User: The target is a bacterial nucleotidyltransferase domain protein.

Target sequence: MIFINTYMRLKSNKEISRLIKQHITLFENFNYVYLFGSLLDVNKVPNDIDILLIYSERSDNIIHDLNFICSILEKECGLPVDFTVLSIEEERETNFLTRISSSYLKLK

Starting nanobody sequence: QLQLQESGPGLVKPSETLSLTCTVSGGSGFDWYGLWGWIRQPPGKGLEWIGHINFRGRTKYNPSLENRVTISVDTSKNQFSLKLSSVTAADTAVYYCARVLNSDGIVGHRGQGTLVTVSS

In silico complex, binder last:
């Protein structure tokens, strides 16, 4: 029980980061990509994968890209994917990175 | 600039369903790929997160309310909604719709709020 949860935690953290980086070209229309949330908390078993995406110029393909990325990562990782998608201006206005500064991993 | 406006009845009878709609305007067409949700503030109490929905239709609800809450979205009308069933006087509150920034319910933009009173 505990060993299985620990194994899934380790696989979730580092393996998910590697899987996202393997597919990094799918994120080409986003300037920055961050992993955050409970996946990065060693004391929690994650229920989902939280990804922050920041863009400078909005892409007409963004909904298609997000659906495609979500389908790939959910299938490969076995966890639901939740996107937070902000423009550079929106991130500045919300200070979102500062509000999650205790736990994020920059992937791009 | 993003604007959210709550609408719906201000008075609901006990045991009935509270139903609110949030109309979103002023944002980019891609705002619907974010998280959209509801919070409330009962009189004299702090803010309580109710739940949110993502662009694929997946919901997350406050465990204390999850048996009675449904959040849905209608992108064709730029709206999302809250239904809270079997209400009691304890559900009297100011209800806010909001853009939610993460799956744990951190709130970004929110509406001005609408008072819903549960009373016969």
């Amino acid at each position: 029980m505990i060993f299985i949860n620990t194994y899934m935690r380790l696989k979730s953290n580092k393996e998910i980061s590697r899987l996202i980086k393997q597919h990094i070209t799918l994120f080409e229309n986003f300037n920055y990509v961050y992993l955050f949330g409970s996946l990065l908390d060693v004391n929690k078993v994650p229920n989902d994968i939280d990804i922050l995406l920041i863009y400078s110029e909005r892409s007409d393909n963004i909904i298609h890209d997000l659906n495609f990325i979500c389908s790939i990562l959910e299938k490969e990782c076995g966890l639901p994917v939740d996107f937070t998608v902000l423009s550079i201006e929106e991130e500045r206005e919300t200070n979102f990175l500062t509000r999650i500064s205790s736990s994020y991993l920059k992937l791009k | 600039q993003l604007q959210l406006q709550e609408s719906g009845p201000g008075l609901v009878k006990p045991s009935e369903t509270l139903s609110l709609t949030c109309t979103v305007s002023g944002g980019s067409g891609f705002d619907w790929y974010g998280l959209w949700g509801w919070i409330r503030q009962p009189p004299g109490k702090g803010l309580e997160w109710i739940g949110h929905i993502n662009f694929r239709g997946r919901t997350k609800y406050n465990p204390s309310l999850e048996n009675r809450v449904t959040i849905s979205v209608d992108t064709s009308k730029n709206q999302f909604s809250l239904k809270l069933s079997s209400v009691t006087a304890a559900d009297t509150a100011v209800y806010y719709c909001a853009r939610v920034l993460n799956s744990d319910g951190i709130v970004g933009h929110r509406g001005q709020g609408t008072l819903v009173t549960v009373s016969s």

The structures and binding outcomes discussed here are all computed predictions, not measurements.

What does the first trial, R to N at position 56 in the binder's CDR2, do?

Advisor: Computed binding stays about level, and the start remains the incumbent. R56 rests against the target's helical C70, whereas asparagine only grazes target N67 and C70, so that packing seems to contribute little here.

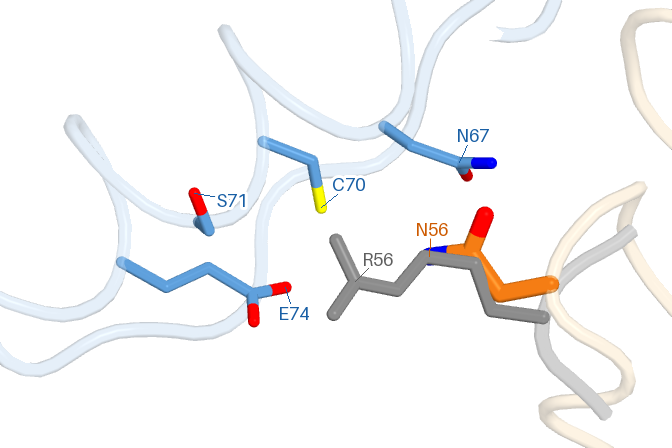
R to N at position 56, with the old side chain gray, the new one orange, and target N67, C70, S71 and E74 blue. These views use one predicted model apiece and draw its polar contacts as dashes; the text counts only contacts that most of the models share.

User: What about F to L at position 30, in CDR1?

Advisor: It ranks about the same and is not kept. F30 only brushes target R58, and leucine has no lasting contact. Binder D31 and F55 gain packing on target R58 and C70 respectively, without evident benefit.

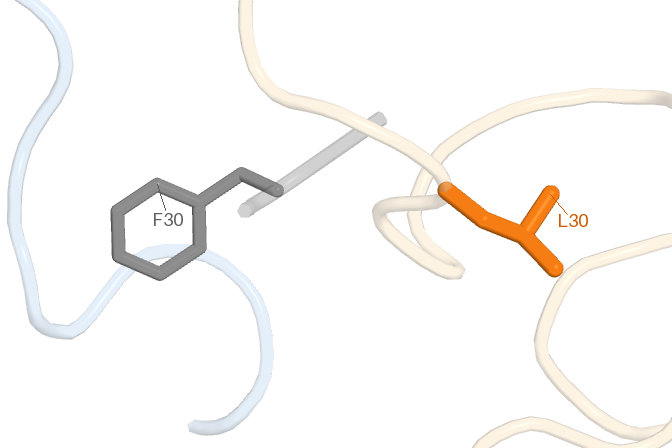
F to L at position 30, with the old binder laid onto the new pose and no target residue near enough to draw.

User: And I to G at position 106, in CDR3?

Advisor: The ranking hardly moves, so the incumbent stays. Both residues merely skim target R99, suggesting this side chain does little at this stage.

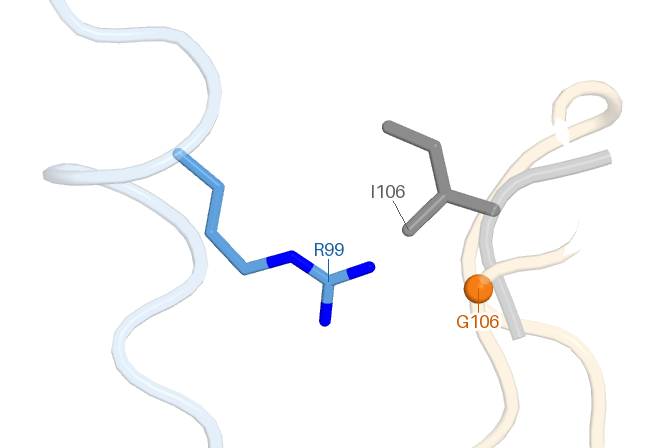
I to G at position 106, beside target R99.

User: How does I to L at position 106 fare?

Advisor: It ranks lower and is dropped. The variant cannot be placed reliably on the target. Isoleucine's faint contact with target R99 does not explain this, especially as glycine is tolerated.

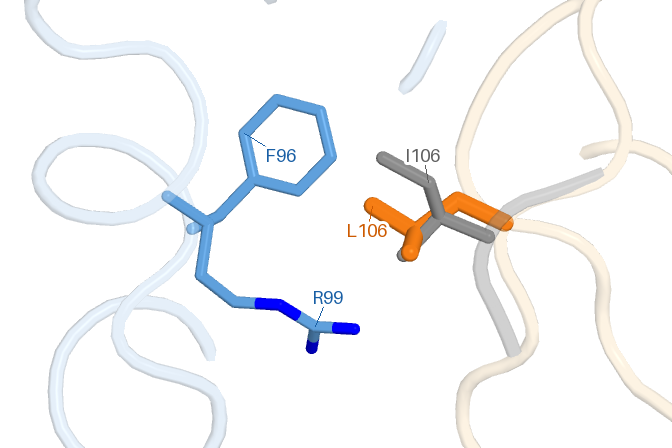
I to L at position 106, near target F96 and R99.

User: What happens with D to E at position 31, in CDR1?

Advisor: This swap is predicted to strengthen binding and gives a new incumbent. Glutamate carries the same charge on a longer side chain, but neither residue touches the target consistently, so the contacts leave the gain unexplained.

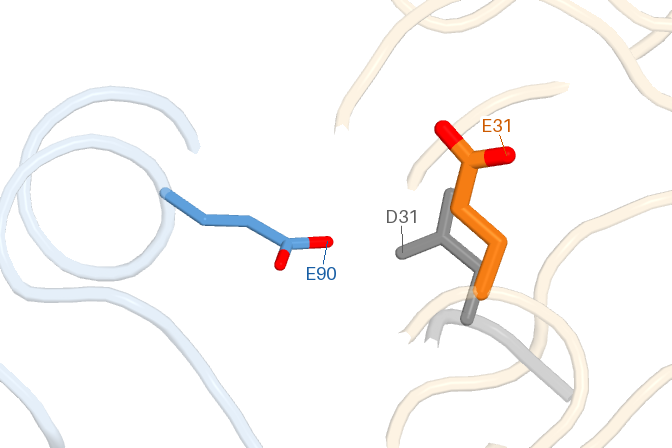
D to E at position 31, with target E90.

User: Within CDR3, what about S to V at position 103 with I to E at position 106?

Advisor: Computed binding goes down, and neither swap is kept. Valine still lies against target D82 but lacks the hydroxyl that hydrogen-bonds to target D50. E106 gains a salt bridge to target R99, while binder R58 loses one to target D48. Either swap could be responsible.

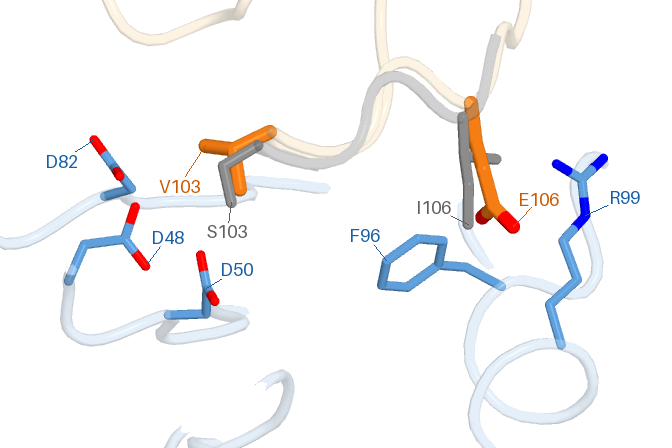
S to V at position 103 and I to E at position 106, with target D48, D50, D82, F96 and R99.

User: And R to N at position 56 with S to Y at position 103?

Advisor: The pair ranks far lower and is discarded. No dependable pose emerges. In the incumbent, R56 hydrogen-bonds to target N67, and S103 to target D50. Since N56 alone is tolerated in the starting design, the bulky tyrosine is the likelier cause, though it is not isolated.

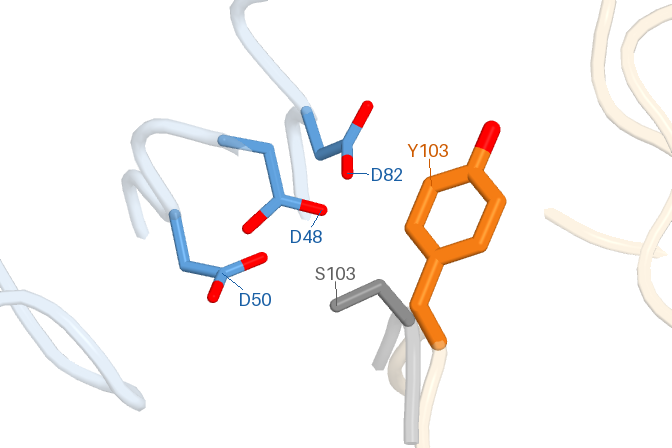
S to Y at position 103, near target D48, D50 and D82.

User: What does L to R at position 35, in CDR1, do?

Advisor: Computed binding goes up, and R35 joins E31 in the incumbent. Leucine has no regular partner, whereas arginine forms salt bridges with D50 and D82 on the target's strands. Matching this acidic patch plausibly outweighs the loss of binder R56's hydrogen bonds to target N67.

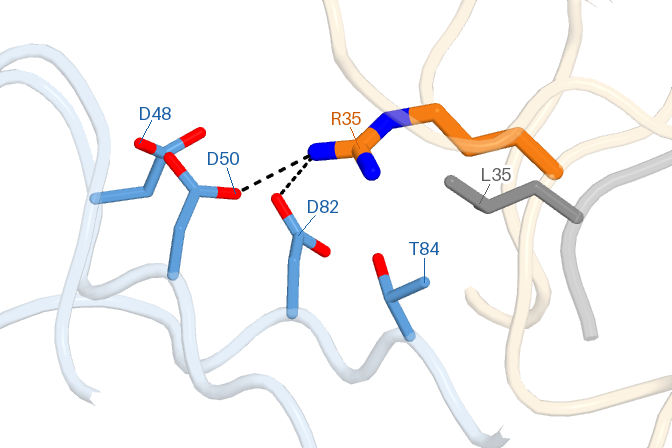
L to R at position 35, with target D48, D50, D82 and T84.

User: How about G to D at position 29, also in CDR1?

Advisor: It is predicted to weaken binding, so glycine stays. G29 lightly touches target I63, and aspartate finds no stable contact. That small difference offers no clear explanation.

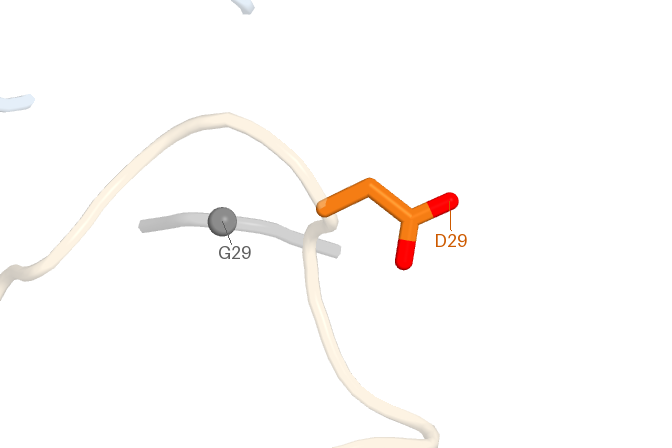
G to D at position 29, with the old binder laid onto the new pose and no target residue close enough to show.

User: What comes of R to F at position 56 plus L to S at position 101, in CDR3?

Advisor: Computed binding drops sharply, and the incumbent stands. The variant has no trustworthy pose. The swaps remove R56, which now forms salt bridges with target E74 and D82, and L101, which packs against target T84, T94 and F96. Lost charge pairing, lost hydrophobic packing or both could matter.

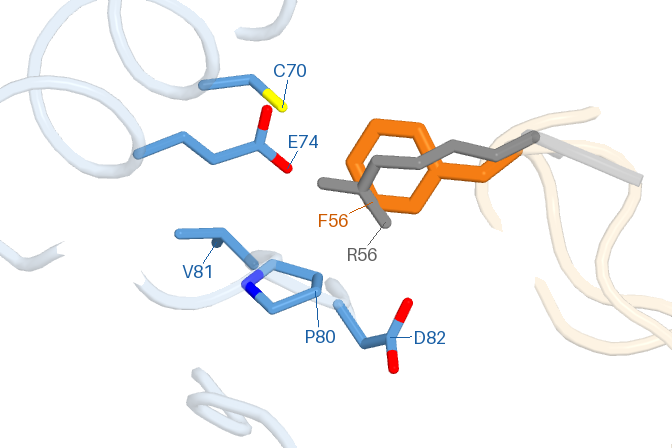
R to F at position 56, laid onto the earlier design's pose, with target C70, E74, P80, V81 and D82.

User: And Y to N at position 33, in CDR1, with N to R at position 54, in CDR2?

Advisor: Together they are predicted to impair binding greatly and are set aside. Y33 sits against target I63, L66, N67 and F83, while the smaller asparagine makes only glancing contacts. At position 54, a hydrogen bond to target D82 becomes a salt bridge. Losing the aromatic packing may be the cost, but the effects cannot be separated.

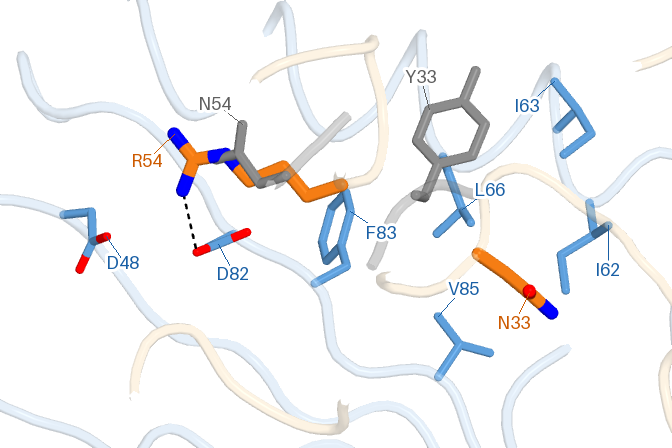
Y to N at position 33 and N to R at position 54, with target residues including I63, L66, D82 and F83.

User: What about G to E at position 29 with R to P at position 35?

Advisor: This variant ranks higher and becomes the incumbent. E29 forms a salt bridge with target R58, in a loop, while proline gives up the bridges to target D50 and D82. The pose shifts: binder W32 gains packing against target R58, I62 and V85, and binder Y33 leaves target L66. The new fit may repay the lost bridges, but neither swap can take the credit alone.

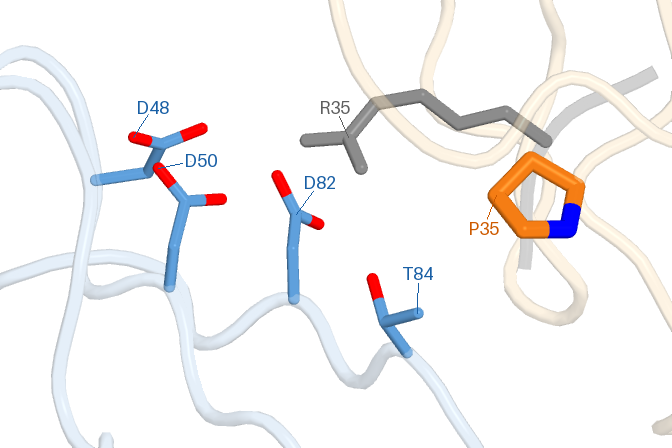
R to P at position 35, with target D48, D50, D82 and T84.

User: How do R to H at position 58, in CDR2, and L to F at position 101 fare together?

Advisor: They rank much lower and are not carried forward. Binder R58 pairs with target D48 and D82, whereas the shorter, mostly neutral histidine holds no contact. F101 touches the same residues as leucine but loses the backbone hydrogen bond to target T84, and binder Y33 loses its bond to target E90. Any of these losses may contribute.

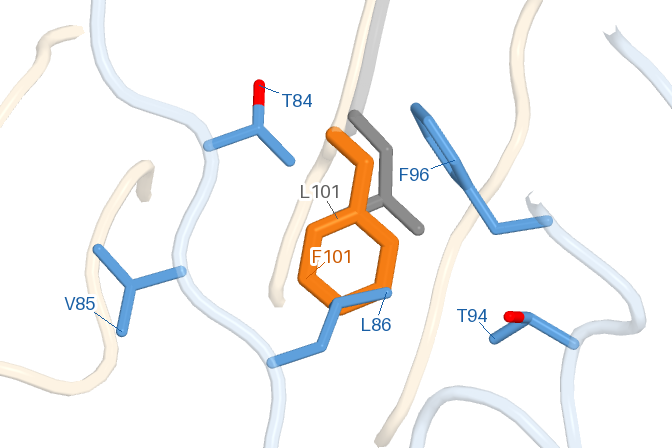
L to F at position 101, among target T84, V85, L86, T94 and F96.

User: And E to K at position 29 with N to S at position 102, in CDR3?

Advisor: Binding is predicted to weaken, so the incumbent holds. Lysine replaces the salt bridge to target R58 with a like charge, which is probably unfavorable. Serine also loses N102's packing on target F96, and binder D104 no longer hydrogen-bonds to target S101, so charge may be only part of the cause.

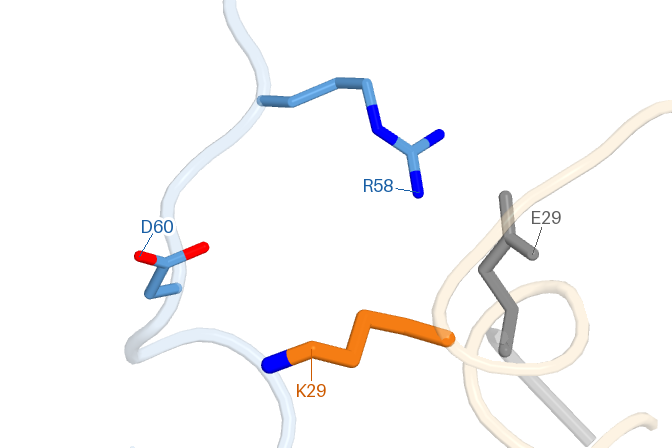
E to K at position 29, near target R58 and D60.

User: What does I to Y at position 106 do?

Advisor: Computed binding falls steeply, and isoleucine stays. I106 now nestles against target F96, R99 and I100. Tyrosine hydrogen-bonds to the backbone of target R99 but leaves I100, and binder R56 loses its salt bridge to target E74. The larger ring may unsettle the wider interface.

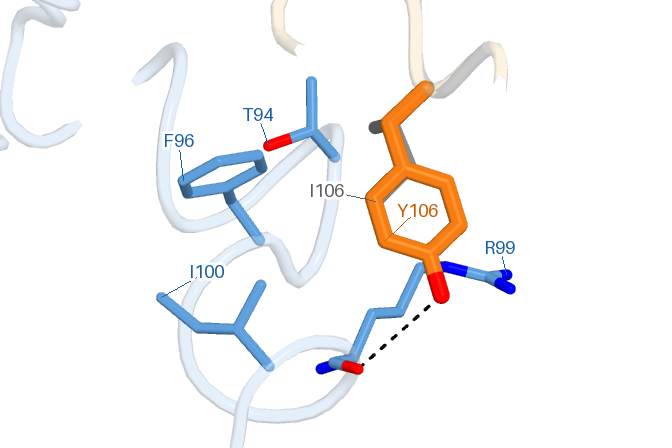
I to Y at position 106, with target T94, F96, R99 and I100.

User: How about W to E at position 32, in CDR1, with R to L at position 99, in CDR3?

Advisor: This trial ranks far below the incumbent, which stays. E32 gains a salt bridge to target R58 but lacks tryptophan's packing on target Y55 and V85. Leucine cannot reproduce binder R99's salt bridge to target E90 or its hydrogen bond to the backbone of target V85. The pose shifts, and binder R58 and K60 lose bridges to the acidic patch.

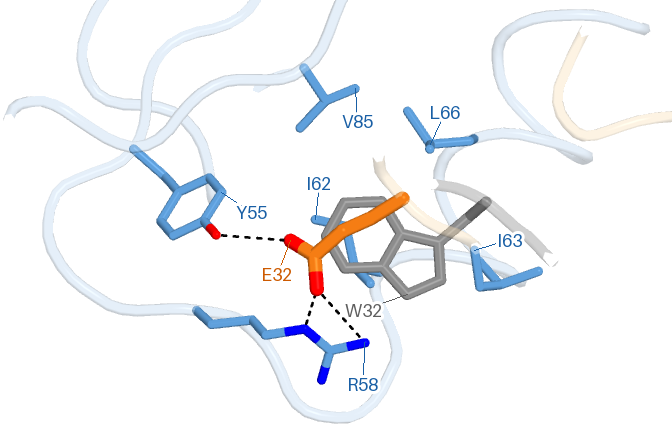
W to E at position 32, with target Y55, R58, I62, I63, L66 and V85.

User: And R to S at position 99 alone?

Advisor: It is predicted to weaken binding severely and is rejected. Serine keeps neither link to target V85 and E90, the pose moves, and binder W32 comes away from target R58 and I62. This suggests binder R99 anchors the arrangement, and its loss could also account for the previous trial.

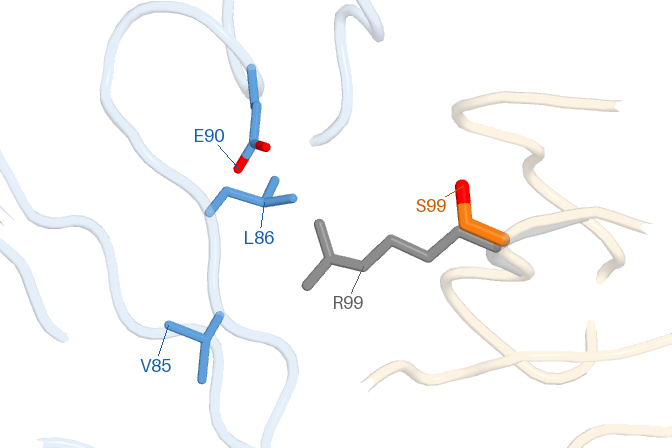
R to S at position 99, near target V85, L86 and E90.

User: What about I to T at position 106?

Advisor: It ranks lower and is not adopted. The smaller, more polar threonine keeps target R99 but loses F96 and I100. Hydrogen bonds from binder L101 and D104 to target T84 and S101 also disappear. Isoleucine's fit seems to matter in this pose, unlike in the starting design, where glycine does as well.

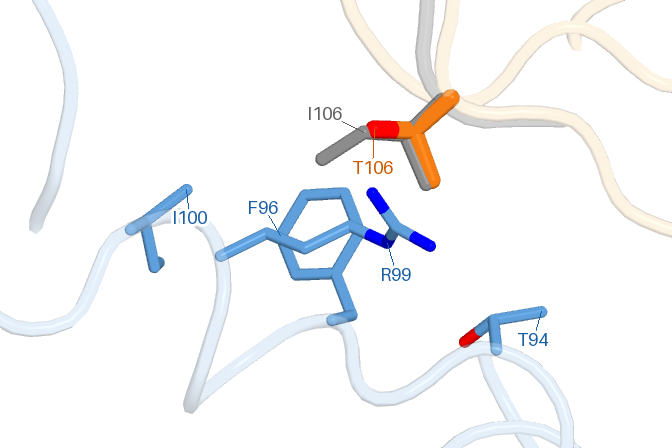
I to T at position 106, with target T94, F96, R99 and I100.

User: Which design ranks highest overall, and what does this target want?

Advisor: The best carries G to E at position 29, D to E at position 31 and L to P at position 35. It ranks far higher than the start, and its interface is predicted with moderate confidence.

Final sequence: QLQLQESGPGLVKPSETLSLTCTVSGGSEFEWYGPWGWIRQPPGKGLEWIGHINFRGRTKYNPSLENRVTISVDTSKNQFSLKLSSVTAADTAVYYCARVLNSDGIVGHRGQGTLVTVSS

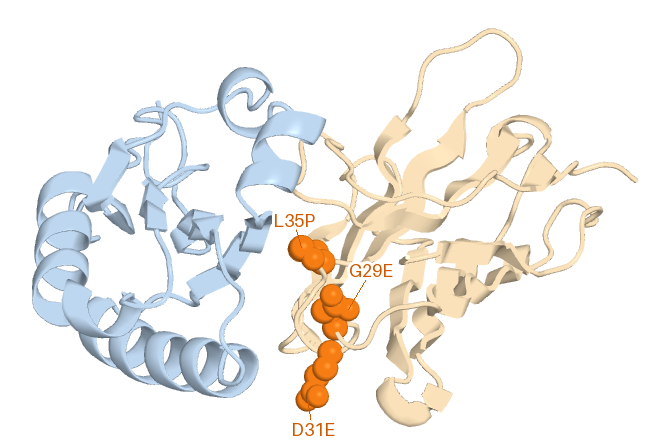
The whole final complex, with the target pale blue, the binder pale orange and side chains that differ from the start as orange spheres.

The predictions favor arginine at binder position 99, reaching target E90 and the V85 backbone, and isoleucine at 106, against target F96, R99 and I100. Single swaps support both, as well as glutamate at 31.

Paired swaps and modelled contacts suggest the rest. The target's acidic D48, D50 and D82 suit positive side chains at binder positions 58 and 60 and a hydrogen-bonding one at 54, while target R58 suits glutamate at 29, favored together with proline at 35. The target's helix around I62, I63 and L66 takes aromatic residues at binder positions 32 and 55, and its T84, L86, T94 and F96 surface takes leucine at 101.

The predictions disfavor removing binder R99, aspartate at 29, and leucine, tyrosine or threonine at 106. Less certainly, they argue against lysine at 29, bulk at 103 and losing the rings at 32 or 33. A new salt bridge is not enough in itself, since several variants gain one and still rank lower.